# Fitting a minibinder to a bacterial DUF695 protein

A protein surface that mixes exposed backbone, acidic side chains and greasy patches poses an awkward chemical problem. Polar groups give up their water when they are covered and need new partners, while the nonpolar groups beside them need a matching shape. The target here, a bacterial DUF695 domain-containing protein, presents such a surface to an 82-residue helical minibinder.

Target sequence: MSFLSRLFDRSAPQPVQDQAVLIYLDGQGLPDEVYTDCDLMTLEEKLEYELGSGKLGVVDGNEVGPREITIFLYGADAEAMVRGIEPILREYPLCNGARVVVRRGAPGAELREFLVEA

Starting binder: MARKLTPEEREEVRRYADLFLRSQARTRARQIARGRSPAELGYDYRPIADALEAGDLERAHELLEERGPFMKRYLERLRALR

The two are predicted to dock like this:
Amino acid sequence: MSFLSRLFDRSAPQPVQDQAVLIYLDGQGLPDEVYTDCDLMTLEEKLEYELGSGKLGVVDGNEVGPREITIFLYGADAEAMVRGIEPILREYPLCNGARVVVRRGAPGAELREFLVEA
Amino acid sequence: MARKLTPEEREEVRRYADLFLRSQARTRARQIARGRSPAELGYDYRPIADALEAGDLERAHELLEERGPFMKRYLERLRALR
């Protein structure tokens, strides 16, 4: 019992992933076809792939509202994450008009934001 | 003619509303653990939770439908039960 617990000991340090990228998707303003043909799970899979399946960062969940979806990304270098996912943001129709917030430090650090252009 | 949910549809609504609420609560807890303040997060899912507690599955379904563009799998499954 306790022997098996020790075999799975989490002694190795985890990489610090204290920088963030928050993607606020437009939940109402896109053409209806976008919402019919695109889905959130597919978008998250594309983002995870561009983040190197954990090497640049992780997709850490979403919040679903009637007007907006928020996707939470965390990694050691927020600007590297933005560069990696930029093709997806520009190409996947569900991302059109999304507001992206970038935090280049720990919680409380200065934020910058931009809109994904049409 | 107005439609009520069938017993199969009611069971699917209950299952999905519960899964949805659990998923959203888990995400919220993770974001708080990541240092985000509660004021920066989400919105109040209590209306869906209240509908489930009351057994008002037609109301729970209405609230889930408001998120329709992001509920594609739920809507597809519900449609298949008809």

All structures and binding outcomes here are computational predictions, not measurements. Each mutant is built from and compared with the parent, the best design up to that point. Substitutions are always in the binder.

1. Gln31Tyr/Phe70Met ranks far lower than the starting design. In the binder's first helix, Gln31 hydrogen-bonds to target Asp60 and Tyr74, while Phe70, in its fourth helix, rests against target Ile69 and Leu94. The mutant cannot be placed reliably on the target, so its contacts are unknown and neither substitution can be singled out.

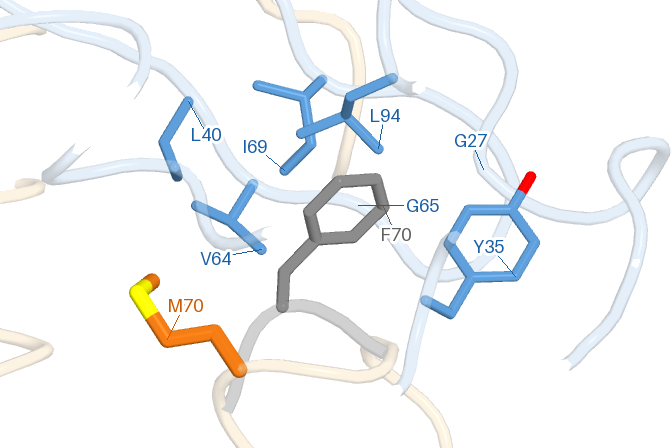
Phe70Met is laid onto the parent's pose, with the old side chain gray, the new one orange, and target residues including Tyr35, Ile69 and Leu94 blue. In every panel, a dashed line is a polar contact in that particular model; the text goes by what most predictions agree on, which may be fewer bonds.

2. Arg67Trp/Phe70Ala brings a large predicted gain and becomes the parent. Binder loop residue 67 trades a hydrogen bond to the backbone of target Val64 for packing against Gly65 and Pro66, a turn that suits a flat ring. Ala70 loses target Leu94 but settles against Gly27 and Tyr35. Backbone hydrogen bonds now join binder Ala70 to target Gly27 and binder Gly68 to target Pro66, and binder Arg73 pairs with target Asp39. Together, the substitutions seem to let the main chains meet more closely.

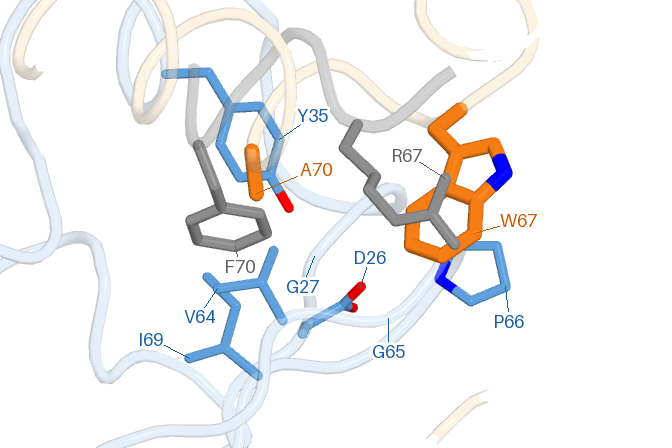
Phe70Ala and Arg67Trp are shown with target Gly27, Tyr35, Gly65 and Pro66.

3. Gln31Asn/Tyr74Glu scores far below the parent. Asn31, one carbon shorter, still reaches target Phe72 and Tyr74 but loses the hydrogen bonds to Asp60. The binder's own Tyr74, in the fourth helix, covers target Leu40, Met41 and Val64, whereas glutamate only grazes Leu40. The binder also shifts position. Both the shorter reach and a charge facing a greasy patch plausibly contribute.

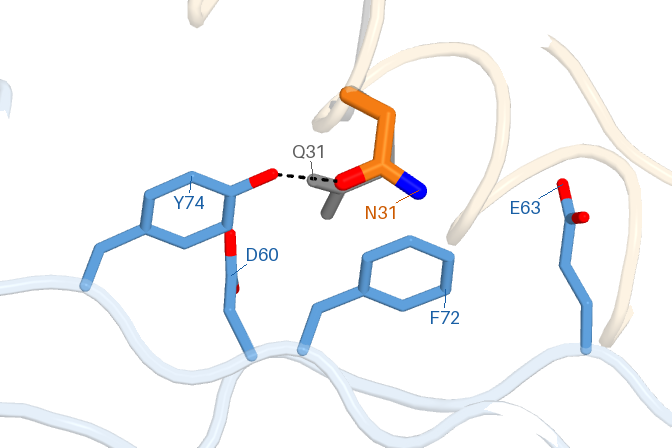
Gln31Asn is shown with target Asp60, Phe72 and Tyr74.

4. Thr27Glu/Arg30Met is predicted to be very harmful. In the parent's first helix, Thr27 hydrogen-bonds to the backbone of target Asn62, and Arg30 forms a salt bridge with target Asp60. No trustworthy arrangement emerges for the mutant. Adding a negative charge and removing a positive one beside an acidic strand is a possible cause.

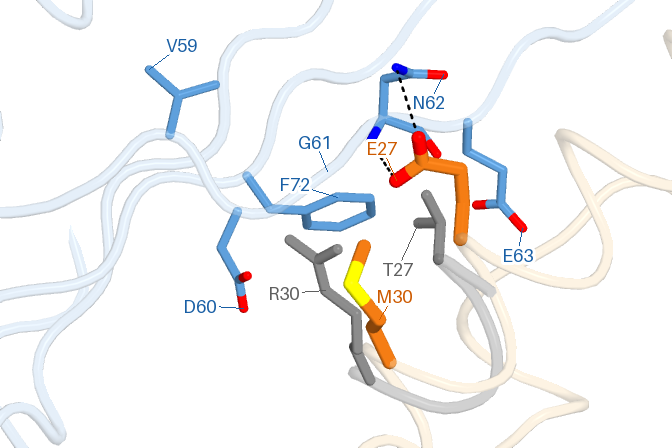
Thr27Glu and Arg30Met appear beside target Asp60, Asn62 and Glu63.

5. Thr27Ser/Met71Ala ranks higher and is carried forward as the parent. Ser27 keeps the hydrogen bond to the backbone of target Asn62 but gives up threonine's packing. In the fourth helix, Ala71 only brushes target Val64, which methionine leaned on. Elsewhere, binder Arg28 gains a salt bridge to target Glu63, and the backbone of binder Tyr43 hydrogen-bonds to the same residue. The trimmed side chains may let their neighbors settle better, though their separate effects are unknown.

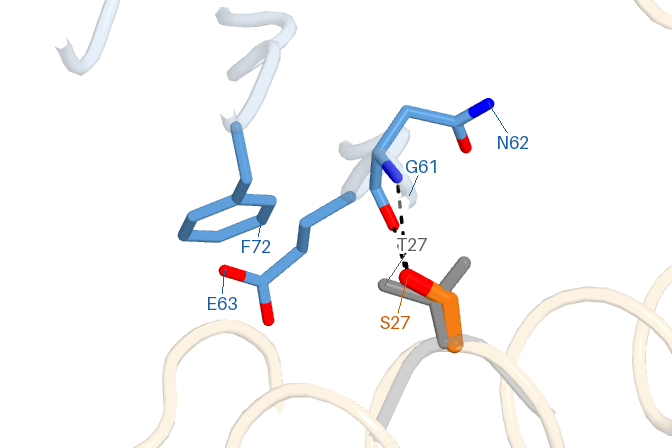
Thr27Ser is shown with target Gly61, Asn62, Glu63 and Phe72.

6. Phe20Val/Arg73Tyr gives a large predicted loss. Phe20 reaches from the binder's first helix to target Val64, but valine makes no lasting contact. In the fourth helix, Tyr73 lies against target Tyr35 and Thr36, leaving Asp39, where arginine sat. The salt bridge from binder Arg28 to target Glu63 also disappears. The new aromatic contacts apparently cannot make up for these losses.

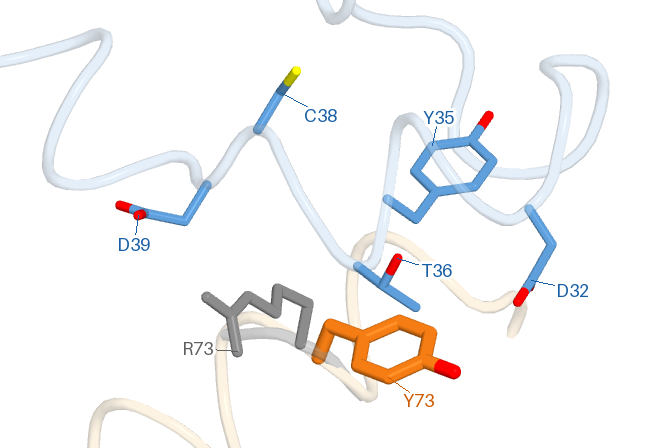
Arg73Tyr appears with target Tyr35, Thr36 and Asp39.

7. With Phe20Leu/Gln31Asp, the design ranks far lower. Leu20 fails to hold target Val64, and binder Gln24 loses its hydrogen bonds to target Asn62 and Val64. Asp31 gives up glutamine's bonds and puts a negative charge near target Glu63. Repulsion and a looser hold on this strand probably both matter.

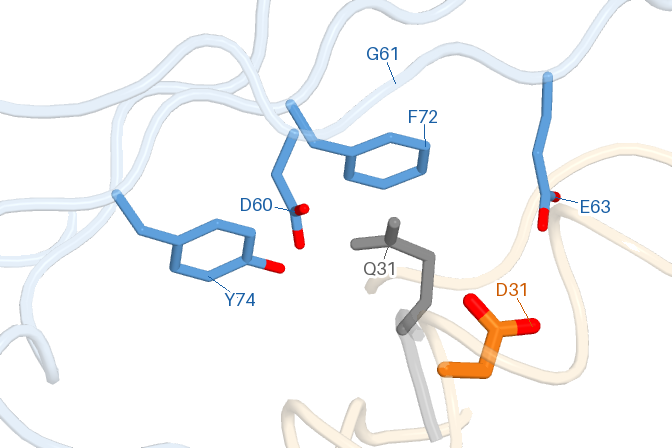
Gln31Asp is shown among target Asp60, Glu63, Phe72 and Tyr74.

8. Pro69Arg/Ala70Ser is predicted to be strongly harmful. At the start of the binder's fourth helix, Pro69 nestles against target Gln28 and Tyr35, while arginine just skims Tyr35. Ser70 finds a hydrogen bond to the backbone of target Gly65, but the backbone links to target Gly27 and Pro66 vanish. This corner may depend on a precise main-chain shape, which a rigid proline could help to set.

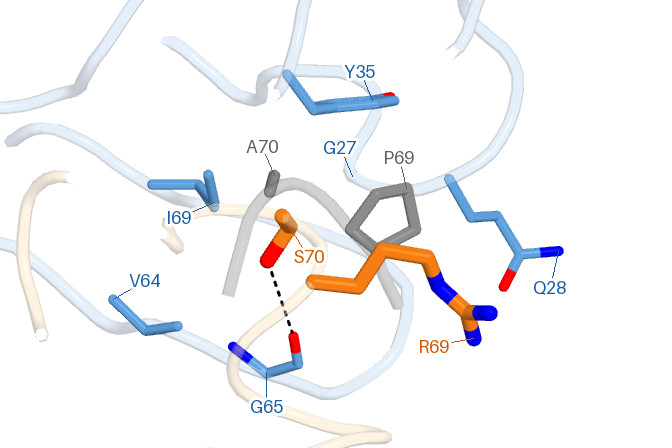
Pro69Arg and Ala70Ser are drawn with target Gly27, Gln28, Tyr35 and Gly65.

9. Arg30Met/Tyr74Phe is predicted to be harmless, ranking about level with the parent, which is retained. Met30 replaces the salt bridge to target Asp60 with simple packing. Binder Phe74 covers target Leu40, Met41 and Val64 just as tyrosine does. Unless opposing effects cancel, neither the charge at position 30 nor the hydroxyl at 74 is essential.

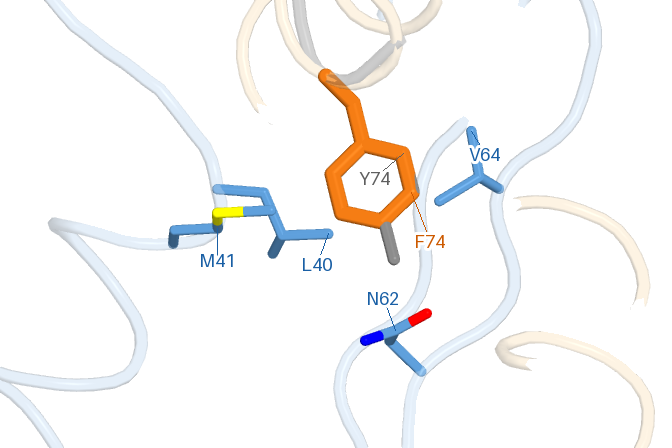
Binder Tyr74Phe is shown with target Leu40, Met41 and Val64.

10. Trp67Phe/Gly68Arg scores far below the parent. The smaller ring at binder position 67 still touches target Val64, Gly65 and Pro66. Next door in the loop, Arg68 loses glycine's backbone hydrogen bond to target Pro66 and finds no stable partner. Glycine allows backbone angles that other residues resist, which may explain the loss, although a cost from the smaller ring cannot be excluded.

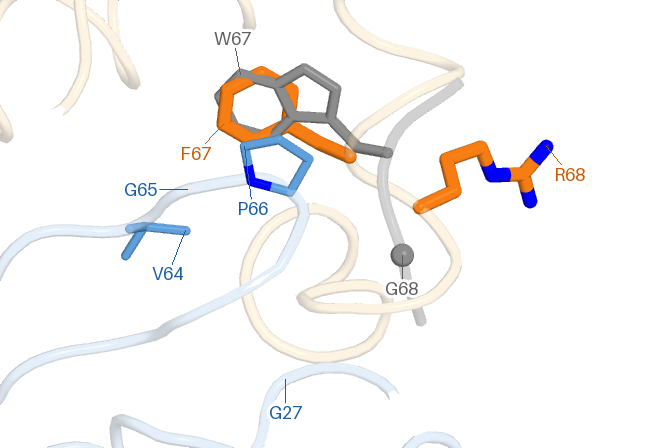
Trp67Phe and Gly68Arg appear beside target Val64, Gly65 and Pro66.

11. For Arg30Glu/Arg73Ile, the predicted loss is large. Glu30 turns the salt bridge with target Asp60 into a meeting of like charges. Ile73 touches target Tyr35 instead of Asp39, and binder Leu78 loses target Met41. Since methionine seems tolerated at position 30, repulsion is a likelier problem there than the missing arginine, and Ile73 may add its own cost.

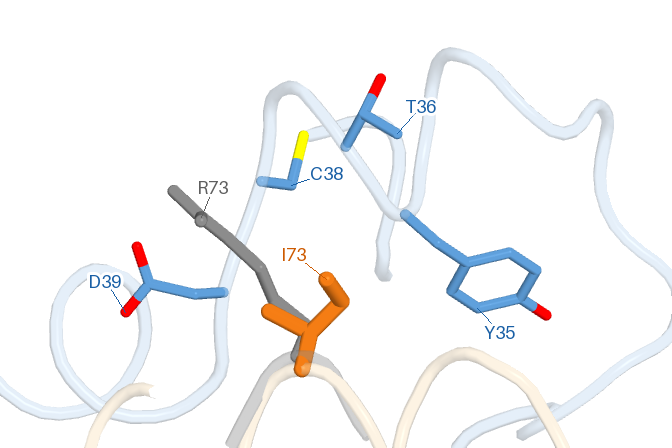
Arg73Ile is drawn with target Tyr35, Thr36 and Asp39.

12. Arg30Phe/Ala70Phe ranks lower. Phe30 rests on target Asp60 with no salt bridge. Phe70 keeps the backbone bond to target Gly27 and reaches further, to Leu25, Leu40, Ile69 and Leu94. Along the same helix, however, binder Arg73 leaves target Asp39, and binder Tyr74 and Arg77 leave target Met41. A bulky ring may win local contacts at the expense of the rest of its helix.

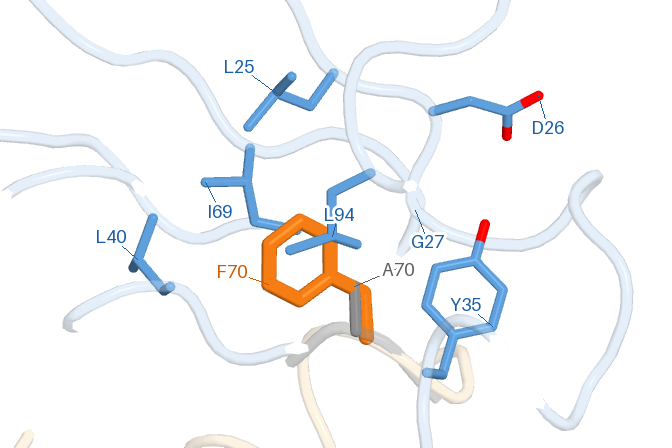
Ala70Phe is shown among target Gly27, Tyr35, Leu40, Ile69 and Leu94.

13. Ser27Met/Gln31Leu is predicted to be very harmful. Both substitutions remove polar groups from the binder's first helix that bond to the target backbone, at Asn62 and Asp60 respectively. Leaving that backbone without partners could be costly, but the mutant's placement is too uncertain for contacts to confirm it.

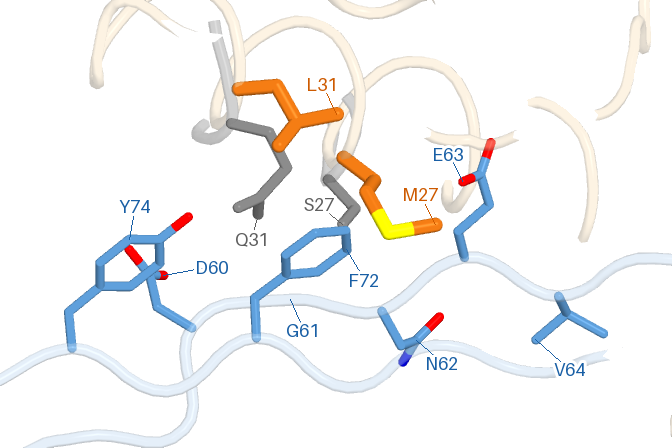
Ser27Met and Gln31Leu are laid onto the parent's pose beside target Asp60, Asn62, Phe72 and Tyr74.

14. Gly35Phe/Arg73Gly produces a large predicted loss. From a binder loop that scarcely met the target, Phe35 now spreads over target Ala20, Leu22, Phe72, Leu73 and Tyr74. Meanwhile, binder Gln31 and Arg34 lose hydrogen bonds to target Tyr74 and Gln17 respectively, and Gly73 loses touch with target Asp39. The ring may displace useful neighbors, and glycine may also loosen the fourth helix.

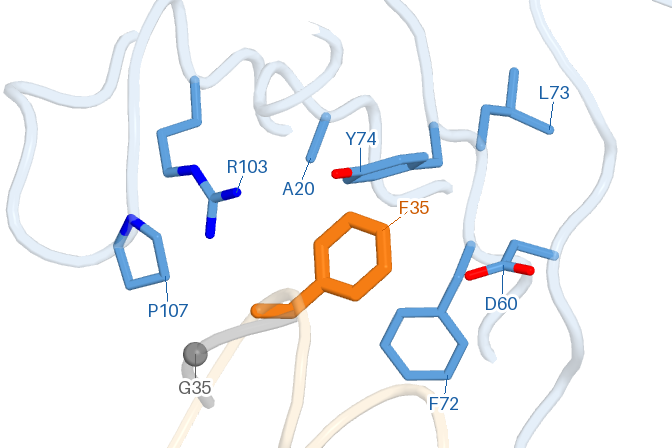
Gly35Phe is shown with the parent laid onto the mutant's pose, near target Ala20, Phe72, Tyr74 and Arg103.

15. Gln31Leu/Tyr43Trp scores below the parent. Leu31 fits against target Gly61, Phe72 and Tyr74, but its side chain cannot hydrogen-bond. In a binder loop, Trp43 covers target Glu63, Gly65 and Pro66 while losing its backbone's bond to Glu63. Exchanging hydrogen bonds for packing appears to be a poor trade here.

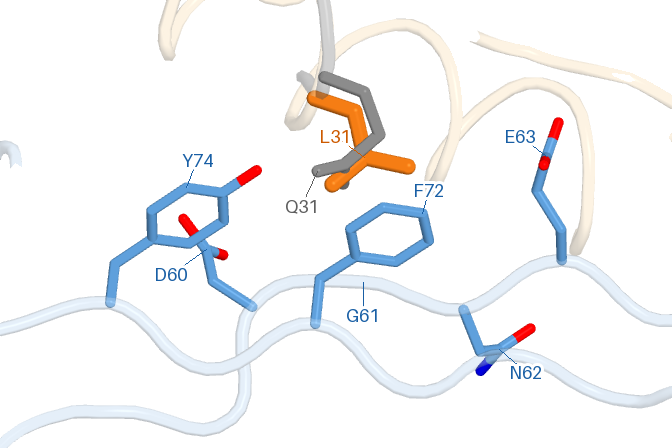
Gln31Leu appears with target Asp60, Gly61, Phe72 and Tyr74.

16. Phe20Tyr/Arg36Lys ranks lower than the parent. Tyr20 stays on target Val64 and adds a hydrogen bond to its backbone. Binder loop residue Lys36 keeps target Phe72 and gains a salt bridge with Glu63. However, binder Tyr45 loses its own bond to target Val64, and binder Trp67 slips off target Val64 and Gly65. The new hydroxyl may compete with existing partners, but the contacts do not clearly explain the result.

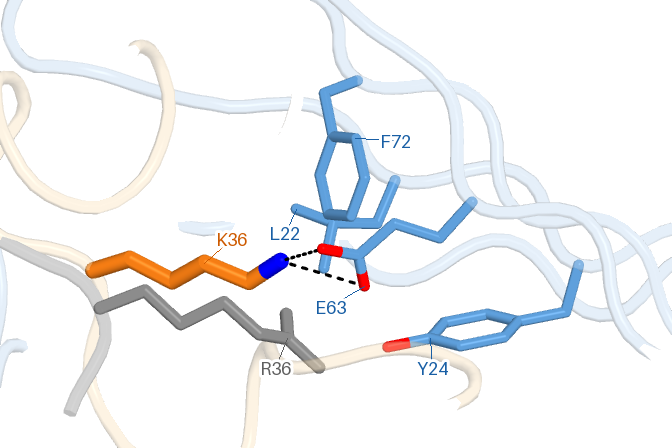
Arg36Lys is drawn with target Leu22, Tyr24, Glu63 and Phe72.

The best design overall is mutant 5, which carries Thr27Ser/Arg67Trp/Phe70Ala/Met71Ala. It ranks far higher than the starting binder, and its interface is predicted with confidence.

Final binder: MARKLTPEEREEVRRYADLFLRSQARSRARQIARGRSPAELGYDYRPIADALEAGDLERAHELLEEWGPAAKRYLERLRALR

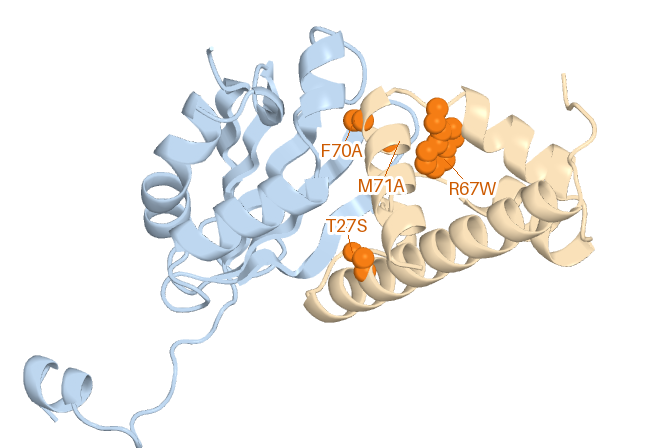
The final complex shows the target in pale blue and the binder in pale orange, with side chains that differ from the start as orange spheres.

What does this target want from a binder? Along the target strand from Asp60 to Val64, the predictions favor neutral polar side chains that bond to backbone, as binder Gln24, Ser27 and Gln31 do. Every mutant that replaces Gln31 ranks lower, though substitutions always come in pairs, so lessons about single positions remain inferences. Binder arginines 28, 30, 34, 73 and 77 meet the target's acids, with methionine apparently acceptable at 30.

The predictions also favor aromatic rings at binder positions 20, 67 and 74, covering target Val64, the Gly65–Pro66 turn and the Leu40–Met41 patch. Between the last two rings, they favor the compact binder run of Gly68, Pro69, Ala70 and Ala71, where the main chains meet. They disfavor acidic side chains facing the acidic strand or the greasy patch, and extra bulk at binder positions 35, 68 and 70, where even added packing comes with lost contacts nearby.